# Reading an antibody interface on a Veillonella helix-turn-helix protein

An arginine projects from a helix of the target, an HTH hxlR-type domain-containing protein from Veillonella, into a cluster of aspartates and a tyrosine on the starting binder, an antibody Fv. Every structure here is predicted, and every outcome is computed from those structures rather than measured.

Target: MSTETKSVKHKKEKPTPCPSTICPVSVTLEIISGKWKGIILYHLFSGNKRFSELKALIEGVTHRSLTLQLRELEEDGIITRTVFPVIPPHVEYALSPLGRTMEPIINAMYDWGVAYSKLDIKETQNSVSN

Starting design: VH: EVKLLESGPGLVQPSQTLSLTCTVSGFSLTEHEVSWVRQPPGKGLEWIAAIYDDGDKDYNSALKSRLSINRDTSKSQVFLKMNSLQTEDTAIYFCTREEFQEGLDYWGPGTMVTVSS VL: DIQMTQSPPSLSASLGDKVTITCQASQDIKIDLAWYQQKPGKAPRQLIRYALLLELGTPSRFSGSGSGRDFSFSISNVASEDIASYYCLQYRGLYTFGAGTKLEIK

This is the structural model for those sequences.
């Protein structure tokens, strides 16, 4: 009785269409947009970092690019800065509570990237043509 | 040790182009930003232009149409040009090093530029 | 562009006084503010970054505070070597200085 009735209610739901003006996926993409933002967030999940630590961890980033993307993440409420006026004085970047909630998104991007990098798409294409 | 030294013409006539050179030592232009700041006699400080470690540039909005900043990283030199000089452009011109988001930590001694006919 | 309103334009103090200078930004600049001292005939010297962090060699009688739009700079126990002009600088947007404050000793 309840199983067959629940089967009717168990039918697969179609995905919700994106709104015609702004898709929620686009909102997320804009938050992590830019060459370095996803990578910055990835490194902050393991703990707070100073600017110099982030710069050393992210190969190829310039001081200007890192600064600008940290500012954008701060403006979007994803990271915070904490000033430590003690000896030695320094500043650390940290994920905000909101920024922490992006961890599953960034981890999924990482895992997909690893899997994609292992694909031999070029060799598969050559095998088919041969 | 970090040093910056400005050089320029001293006296320039109105409508001409100012050319200033900042020679730096103790750091690489590919790792630090350099800015120009001016100060008219008896007045305050005015930031006018920057060139960043990646070669990008910014200009003071009110002066942008008359300014050009460039560099030669192999010679450790930063160049500022300002067109269409007026007497109001008379000032001491400083070059400064900055860490973006940390302010202007080293300053040259400045060079006086007088715009007079 | 971000405007910086600095006050007062001048101060007169006795040795040992505490003085306070303020800067107000036209928009939120977080903590991206520095304070400079310029002695007559010299280039400016950065005293404070991030609104409150003293630069190496800045005496502890200097202090800064504030965030967002409202910032203060104080000198406790004013000394004769503190005769100078003082400027704030915001470095969140295109850099803009406050108009400056001239400190004189009575």
């Amino acid at each position: 009785m309840s199983t067959e009735t629940k089967s009717v209610k168990h039918k697969k739901e179609k995905p919700t269409p994106c709104p015609s003006t702004i898709c929620p996926v686009s909102v997320t993409l804009e938050i992590i947009s830019g060459k370095w933002k996803g990578i910055i967030l990835y490194h902050l999940f393991s703990g707070n970092k100073r600017f110099s630590e982030l710069k050393a961890l992210i190969e190829g980033v310039t001081h200007r690019s890192l600064t600008l993307q940290l500012r954008e993440l701060e403006e979007d409420g994803i990271i915070t800065r904490t000033v430590f006026p003690v000896i030695p004085p320094h500043v650390e970047y940290a994920l905000s509570p909101l920024g922490r909630t992006m961890e599953p998104i960034i981890n999924a991007m990482y895992d997909w990237g690893v899997a994609y990098s292992k694909l031999d798409i070029k060799e598969t294409q050559n095998s088919v043509s041969n | 040790e970090v040093k910056l030294l400005e050089s320029g013409p001293g006296l320039v006539q109105p409508s001409q182009t100012l050319s200033l050179t900042c020679t730096v030592s103790g750091f690489s232009l590919t790792e630090h930003e350099v800015s120009w700041v001016r100060q008219p006699p008896g007045k305050g400080l005015e930031w006018i232009a920057a060139i960043y470690d990646d070669g990008d540039k910014d200009y003071n909005s009110a002066l942008k149409s008359r300014l050009s900043i460039n560099r030669d990283t192999s010679k450790s030199q930063v160049f500022l040009k300002m067109n269409s000089l007026q007497t109001e452009d008379t000032a001491i011109y400083f070059c400064t090093r900055e860490e973006f988001q940390e302010g202007l930590d080293y300053w040259g001694p400045g060079t006086m530029v007088t715009v007079s006919s | 562009d971000i405007q910086m309103t600095q006050s007062p334009p001048s101060l007169s103090a006795s040795l040992g006084d505490k003085v306070t200078i303020t800067c107000q930004a036209s928009q939120d600049i977080k903590i991206d503010l520095a304070w400079y001292q310029q002695k007559p005939g010299k280039a400016p010297r950065q005293l404070i970054r991030y609104a409150l962090l003293l630069e190496l060699g800045t005496p502890s009688r200097f202090s800064g505070s504030g965030s967002g739009r409202d910032f203060s700079f104080s000198i406790s126990n004013v000394a004769s070597e503190d005769i100078a002009s003082y400027y704030c600088l915001q470095y969140r947007g295109l850099y803009t200085f406050g108009a400056g404050t001239k400190l004189e000793i009575k």

Numbering runs sequentially along each chain, not by an antibody scheme. Binder residues are labelled VH or VL; all others belong to the target.

That arginine is Arg64, and it faces CDR-H2. CDR-L1 and CDR-L3 meet a charged patch of target Arg71, Glu74, Glu75 and Arg81, while CDR-L2 covers a largely nonpolar surface around Val83, Pro85 and Pro89. Each step starts from the baseline, the best design so far, and its changes are carried forward only if they improve on it.

## Step 1: VH Asp56 and VL Tyr91

Relative to the baseline, asparagine in place of VH Asp56 and valine in place of VL Tyr91 leave the predicted association about the same. The asparagine still touches target Arg64 without a salt bridge. VH Asp58 also loses its bridge, but VH Asp54 gains one, which may compensate. VL position 91 hydrogen-bonds to target Arg71 through its backbone, and valine keeps that bond.

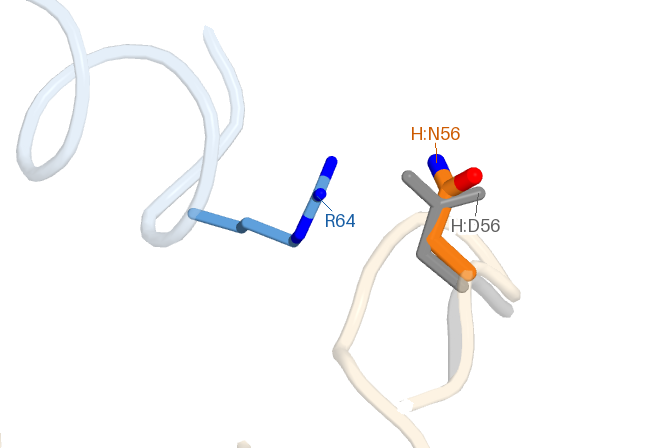
Asparagine in place of VH Asp56 beside Arg64, with the old side chain gray, the new one orange and the target residue blue. Each close-up shows one of several predicted models, with close polar atoms joined by dashes; some don't hold up in repeat predictions, and the text doesn't count them.

## Step 2: VH Asp54 and VL Leu52

With proline in place of VH Asp54 and methionine in place of VL Leu52, predicted binding is sharply reduced. The aspartate rests against target Thr62 and Arg64, and the leucine against Val83 and Pro85, but the variant has no reliable placement. Proline may distort CDR-H2, though the two changes cannot be separated.

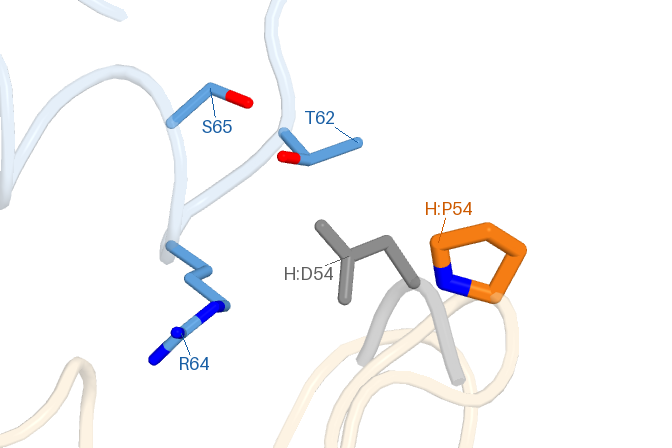
Proline in place of VH Asp54, overlaid on the baseline pose near target Thr62, Arg64 and Ser65.

## Step 3: VH Tyr52 and VL Leu53

For arginine in place of VH Tyr52 and aspartate in place of VL Leu53, the computed verdict is a large loss. The tyrosine lies against target Arg64, and the leucine against Val83, Pro85, Pro89 and His90. No trustworthy complex emerges for the variant. Either change could be responsible: one brings like charges together, and the other puts a charge on a mostly nonpolar surface.

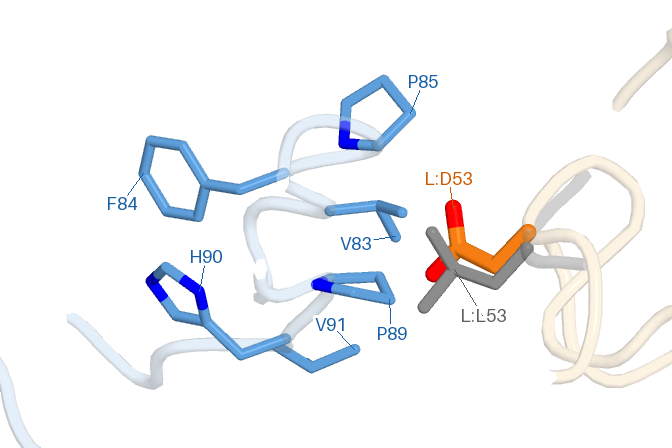
Aspartate in place of VL Leu53, overlaid on the baseline pose near target Val83, Pro85, Pro89 and His90.

## Step 4: VH Gly103

The variant with glutamate in place of VH Gly103 is predicted to bind about as tightly as the baseline. Neither residue makes lasting contact with the target. Elsewhere, VH Glu102 reaches Arg64 and Thr67, and VH Asp54 hydrogen-bonds to Thr62, while VH Gln101, VL Ile31 and VL Leu52 lose contacts. These shifts may cancel out.

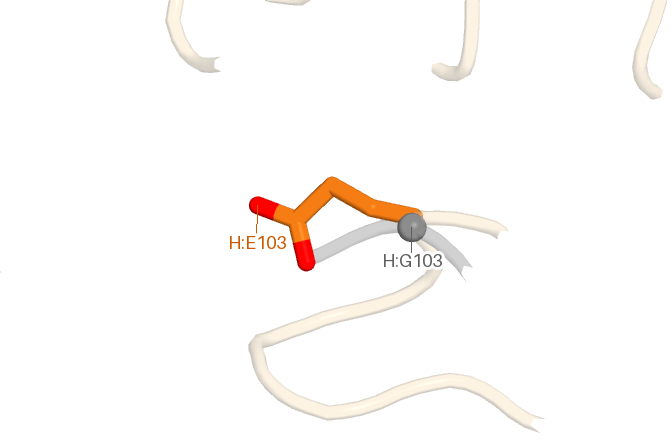
Glutamate in place of VH Gly103, with no target residue close enough to draw.

## Step 5: VL Ile31

With proline in place of VL Ile31, the complex is expected to form far less readily. Isoleucine leans on target Arg81, and the variant finds no convincing pose. Proline restricts the backbone and lacks an amide hydrogen, so it may also disturb neighbouring VL Asp32, the salt-bridge partner of Arg81.

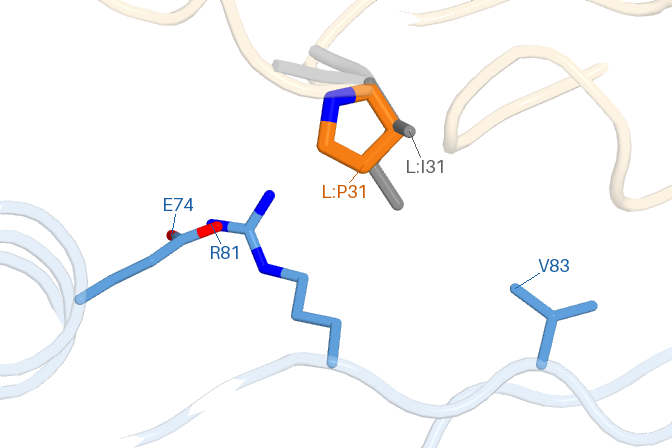
Proline in place of VL Ile31, with target Glu74, Arg81 and Val83.

## Step 6: VH Tyr52 and VH Glu99

With arginine in place of VH Tyr52 and leucine in place of VH Glu99, the modelled binder holds the target much less firmly. In the baseline, the tyrosine contacts Arg64 and the glutamate only grazes His63; the variant's contacts are too uncertain to read. Repulsion from Arg64 is again plausible, but the leucine may contribute.

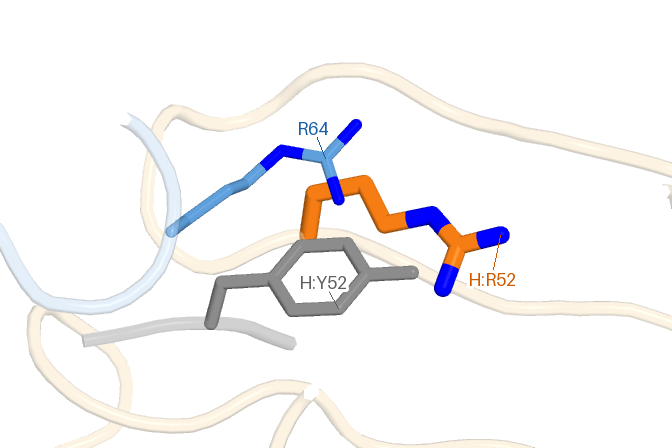
Arginine in place of VH Tyr52, with target Arg64.

## Step 7: VH Asp58 and VL Leu53

Tryptophan in place of VH Asp58 and tyrosine in place of VL Leu53 weaken the predicted association relative to the baseline. Tryptophan trades a salt bridge with target Arg64 for packing. Tyrosine keeps Val83, Pro85 and Pro89 but misses His90, and nearby VL Ile31 and VL Leu52 lose contacts. Lost charge, added bulk or both could explain the result.

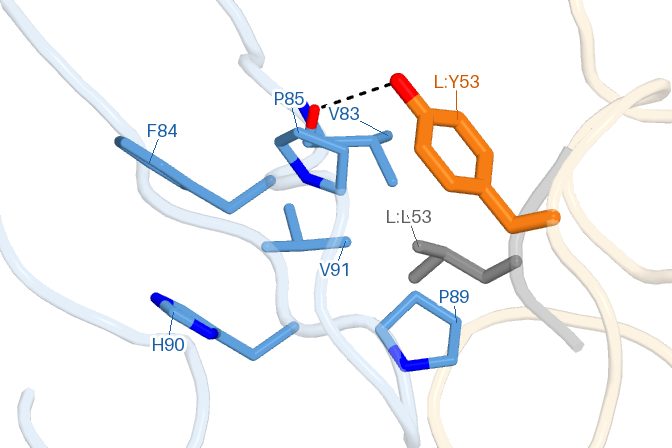
Tyrosine in place of VL Leu53, with target Val83, Pro85, Pro89 and His90.

## Step 8: VH Phe100 and VL Ile31

With isoleucine in place of VH Phe100 and tyrosine in place of VL Ile31, predicted binding is reduced. VH position 100 leaves target His63 for Arg64 and Thr67 and gains a backbone hydrogen bond to Arg71. The tyrosine only brushes Arg81, where the original isoleucine sits snugly. New contacts need not make up for old ones, though neither change is tested alone.

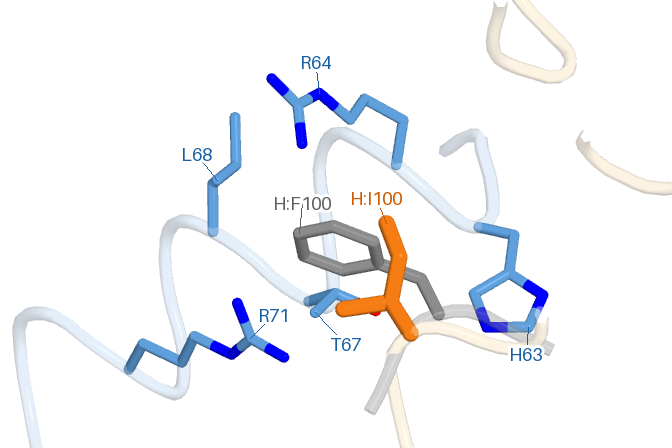
Isoleucine in place of VH Phe100, with target His63, Arg64, Thr67 and Arg71.

## Step 9: VH Glu98

For leucine in place of VH Glu98, the computed verdict is a large gain, and this design becomes the baseline. Neither side chain steadily touches the target, while VH Gln101 moves from target Thr67 to Phe51. Leucine may favor a better-fitting shape of CDR-H3, but the contacts alone do not explain so large an effect.

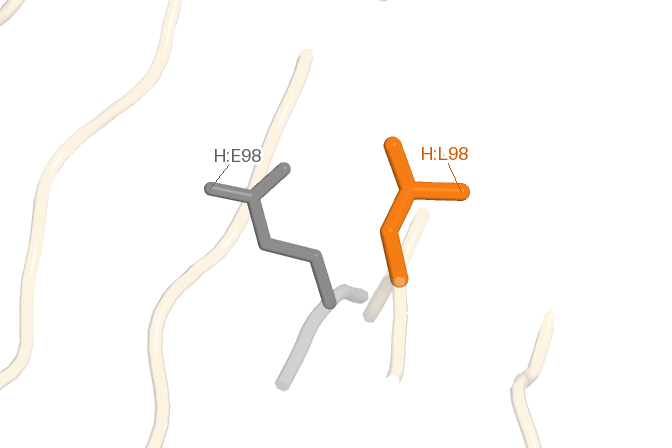
Leucine in place of VH Glu98, with no target residue close enough to draw.

## Step 10: VH Asp56 and VL Leu53

The variant with glutamate in place of VH Asp56 and phenylalanine in place of VL Leu53 is predicted to bind less tightly than the baseline. Glutamate touches target Arg64 but loses the salt bridge, so keeping a charge does not guarantee keeping its geometry. Phenylalanine loses target His90, as tyrosine does in step 7. Either loss could matter.

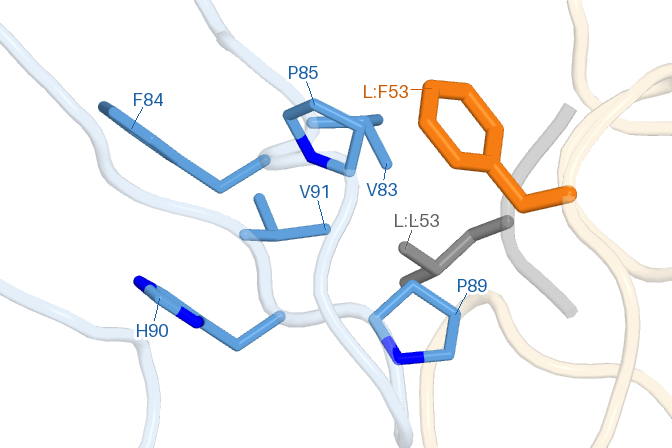
Phenylalanine in place of VL Leu53, with target Val83, Pro85, Pro89 and His90.

## Step 11: VH Tyr52 and VL Leu54

With phenylalanine in place of VH Tyr52 and tyrosine in place of VL Leu54, the complex is expected to form about as readily. Phenylalanine gives up the baseline's hydrogen bond to target Arg64 but still lies against it, suggesting that the ring matters more than the hydroxyl. VL position 54 only skims Pro89 either way.

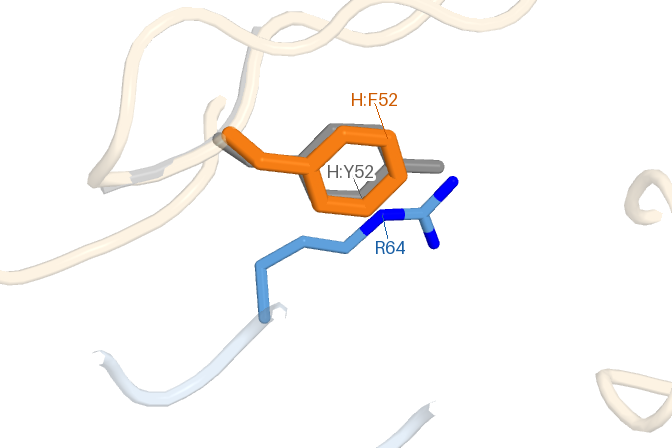
Phenylalanine in place of VH Tyr52, with target Arg64.

## Step 12: VL Leu53

With phenylalanine in place of VL Leu53 as the only change, the modelled binder holds the target less firmly. The ring gains target Phe84 but loses His90. VL Arg49 and VL Tyr50 pick up contacts, while VL Ile31 parts from Arg81 and VL Leu52 from Val83. A broad ring seems to fit here less well than branched leucine, consistent with steps 7 and 10.

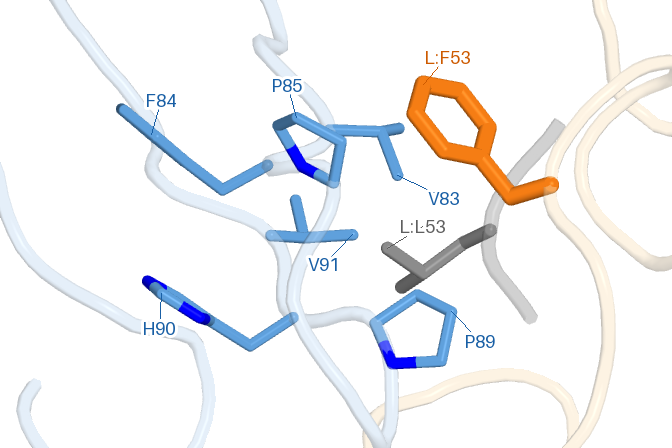
Phenylalanine in place of VL Leu53, with target Val83, Phe84, Pro85, Pro89 and His90.

## Step 13: VH Tyr52 and VL Lys30

Arginine in place of VH Tyr52 and threonine in place of VL Lys30 greatly weaken the predicted association relative to the baseline. The tyrosine contacts and hydrogen-bonds to target Arg64, whereas the lysine scarcely reaches Glu74, Glu75 and Arg81. As in steps 3 and 6, the variant cannot be placed reliably. The shared arginine is the likely cause, although it is never tested alone.

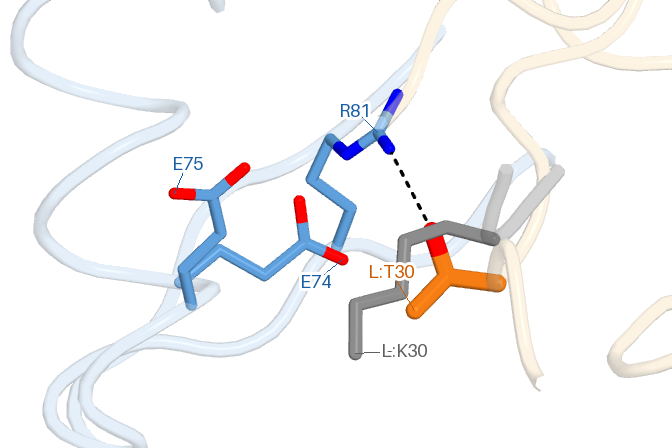
Threonine in place of VL Lys30, with target Glu74, Glu75 and Arg81.

## Step 14: VL Leu54

With glutamine in place of VL Leu54, predicted binding is reduced. Both residues merely graze target Pro89, and VH Gln101 loses its contact with His63. Local contacts do not explain the drop. Since tyrosine is tolerated in step 11, CDR-L2 may need some nonpolar bulk here.

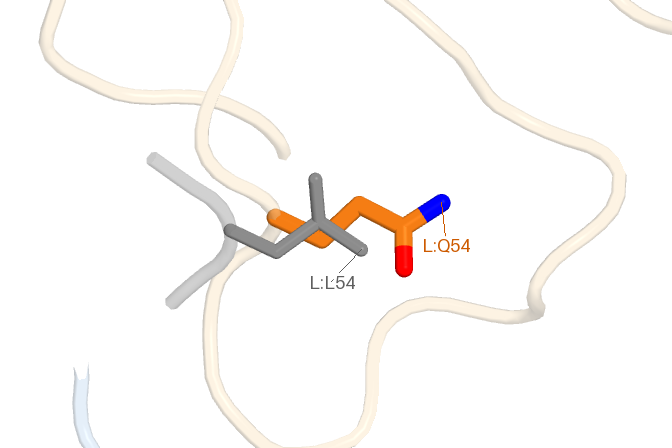
Glutamine in place of VL Leu54, with no target residue close enough to draw.

## Step 15: VH Gly103 and VH Leu104

For glutamate in place of both VH Gly103 and VH Leu104, the computed verdict is a gain, and both changes join the baseline. Neither position steadily contacts the target before or after. Instead, neighbouring VH Glu102 settles against target Ser52 and hydrogen-bonds to the backbone of Phe51 and Ser52, suggesting a repositioned loop. The first change alone is neutral in step 4, but on a different baseline, so the credit stays with the pair.

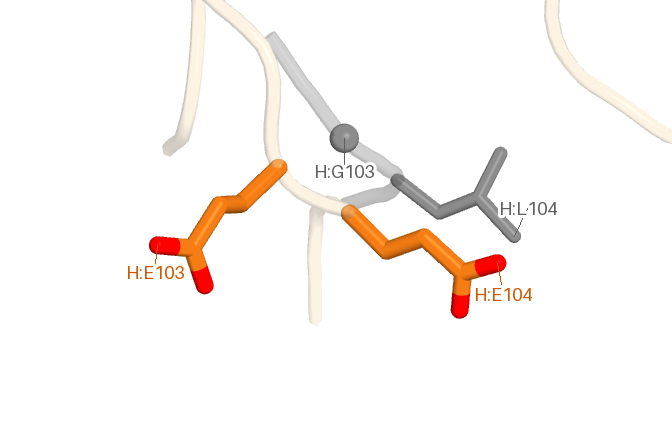
Glutamates in place of VH Gly103 and VH Leu104, with no target residue close enough to draw.

## Step 16: VL Arg92

The variant with lysine in place of VL Arg92 is predicted to bind about as tightly as the baseline. Lysine keeps the salt bridge to target Glu75 and its own backbone's hydrogen bond to Arg71, but loses the bridge to Glu74 and the bond to Arg71's backbone. It also no longer crowds the positive charges of Arg71 and Arg81, which may offset those losses.

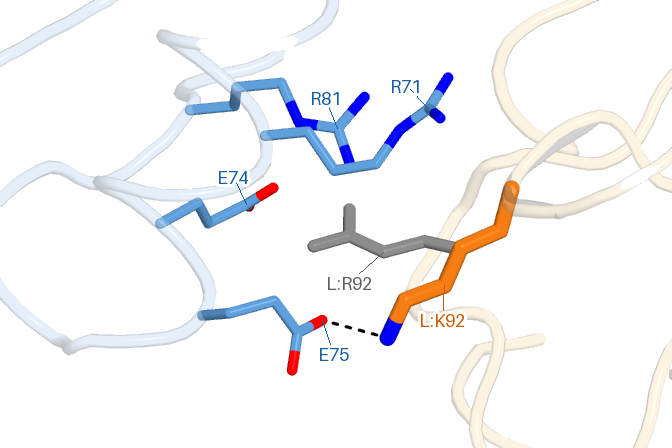
Lysine in place of VL Arg92, with target Arg71, Glu74, Glu75 and Arg81.

## The resulting design

The best design comes from step 15, with leucine in place of VH Glu98 and glutamates in place of VH Gly103 and VH Leu104. Its interface is confidently modelled, and its predicted binding is far better than that of the start.

Final design: VH: EVKLLESGPGLVQPSQTLSLTCTVSGFSLTEHEVSWVRQPPGKGLEWIAAIYDDGDKDYNSALKSRLSINRDTSKSQVFLKMNSLQTEDTAIYFCTRLEFQEEEDYWGPGTMVTVSS VL: DIQMTQSPPSLSASLGDKVTITCQASQDIKIDLAWYQQKPGKAPRQLIRYALLLELGTPSRFSGSGSGRDFSFSISNVASEDIASYYCLQYRGLYTFGAGTKLEIK

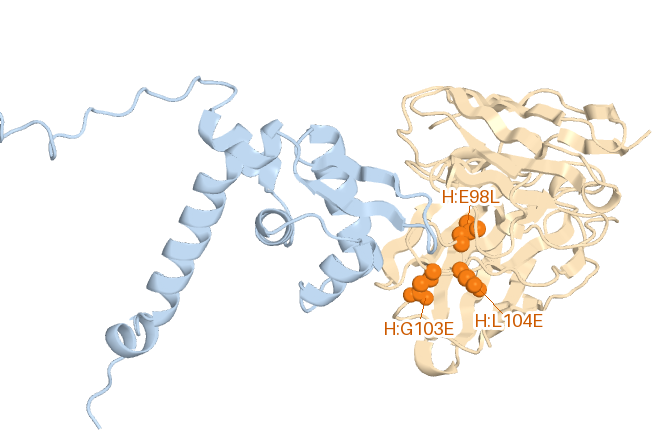
The whole final complex, with the target pale blue, the binder pale orange and the side chains that differ from the start as orange spheres.

## What the predictions favor

At target Arg64, the predictions favor an aromatic ring at VH position 52 amid aspartates at VH positions 53, 54, 56 and 58, with some freedom in which ones form salt bridges. On the nonpolar surface they favor leucine at VL position 53. At the charged patch, the best design keeps VL Ile31 and VL Asp32 against Arg81, and either arginine or lysine serves at VL position 92.

The gains come from CDR-H3 positions that make no steady target contact: leucine at VH position 98 and the glutamate pair at VH positions 103 and 104. They probably help present VH Gln101 to target Phe51, His63 and Tyr93, and VH Glu102 to Arg50, Phe51 and Ser52.

Single changes argue against proline at VL position 31, phenylalanine at VL position 53 and glutamine at VL position 54. Paired changes, with less certainty, argue against arginine at VH position 52, proline at VH position 54, and aspartate or tyrosine at VL position 53.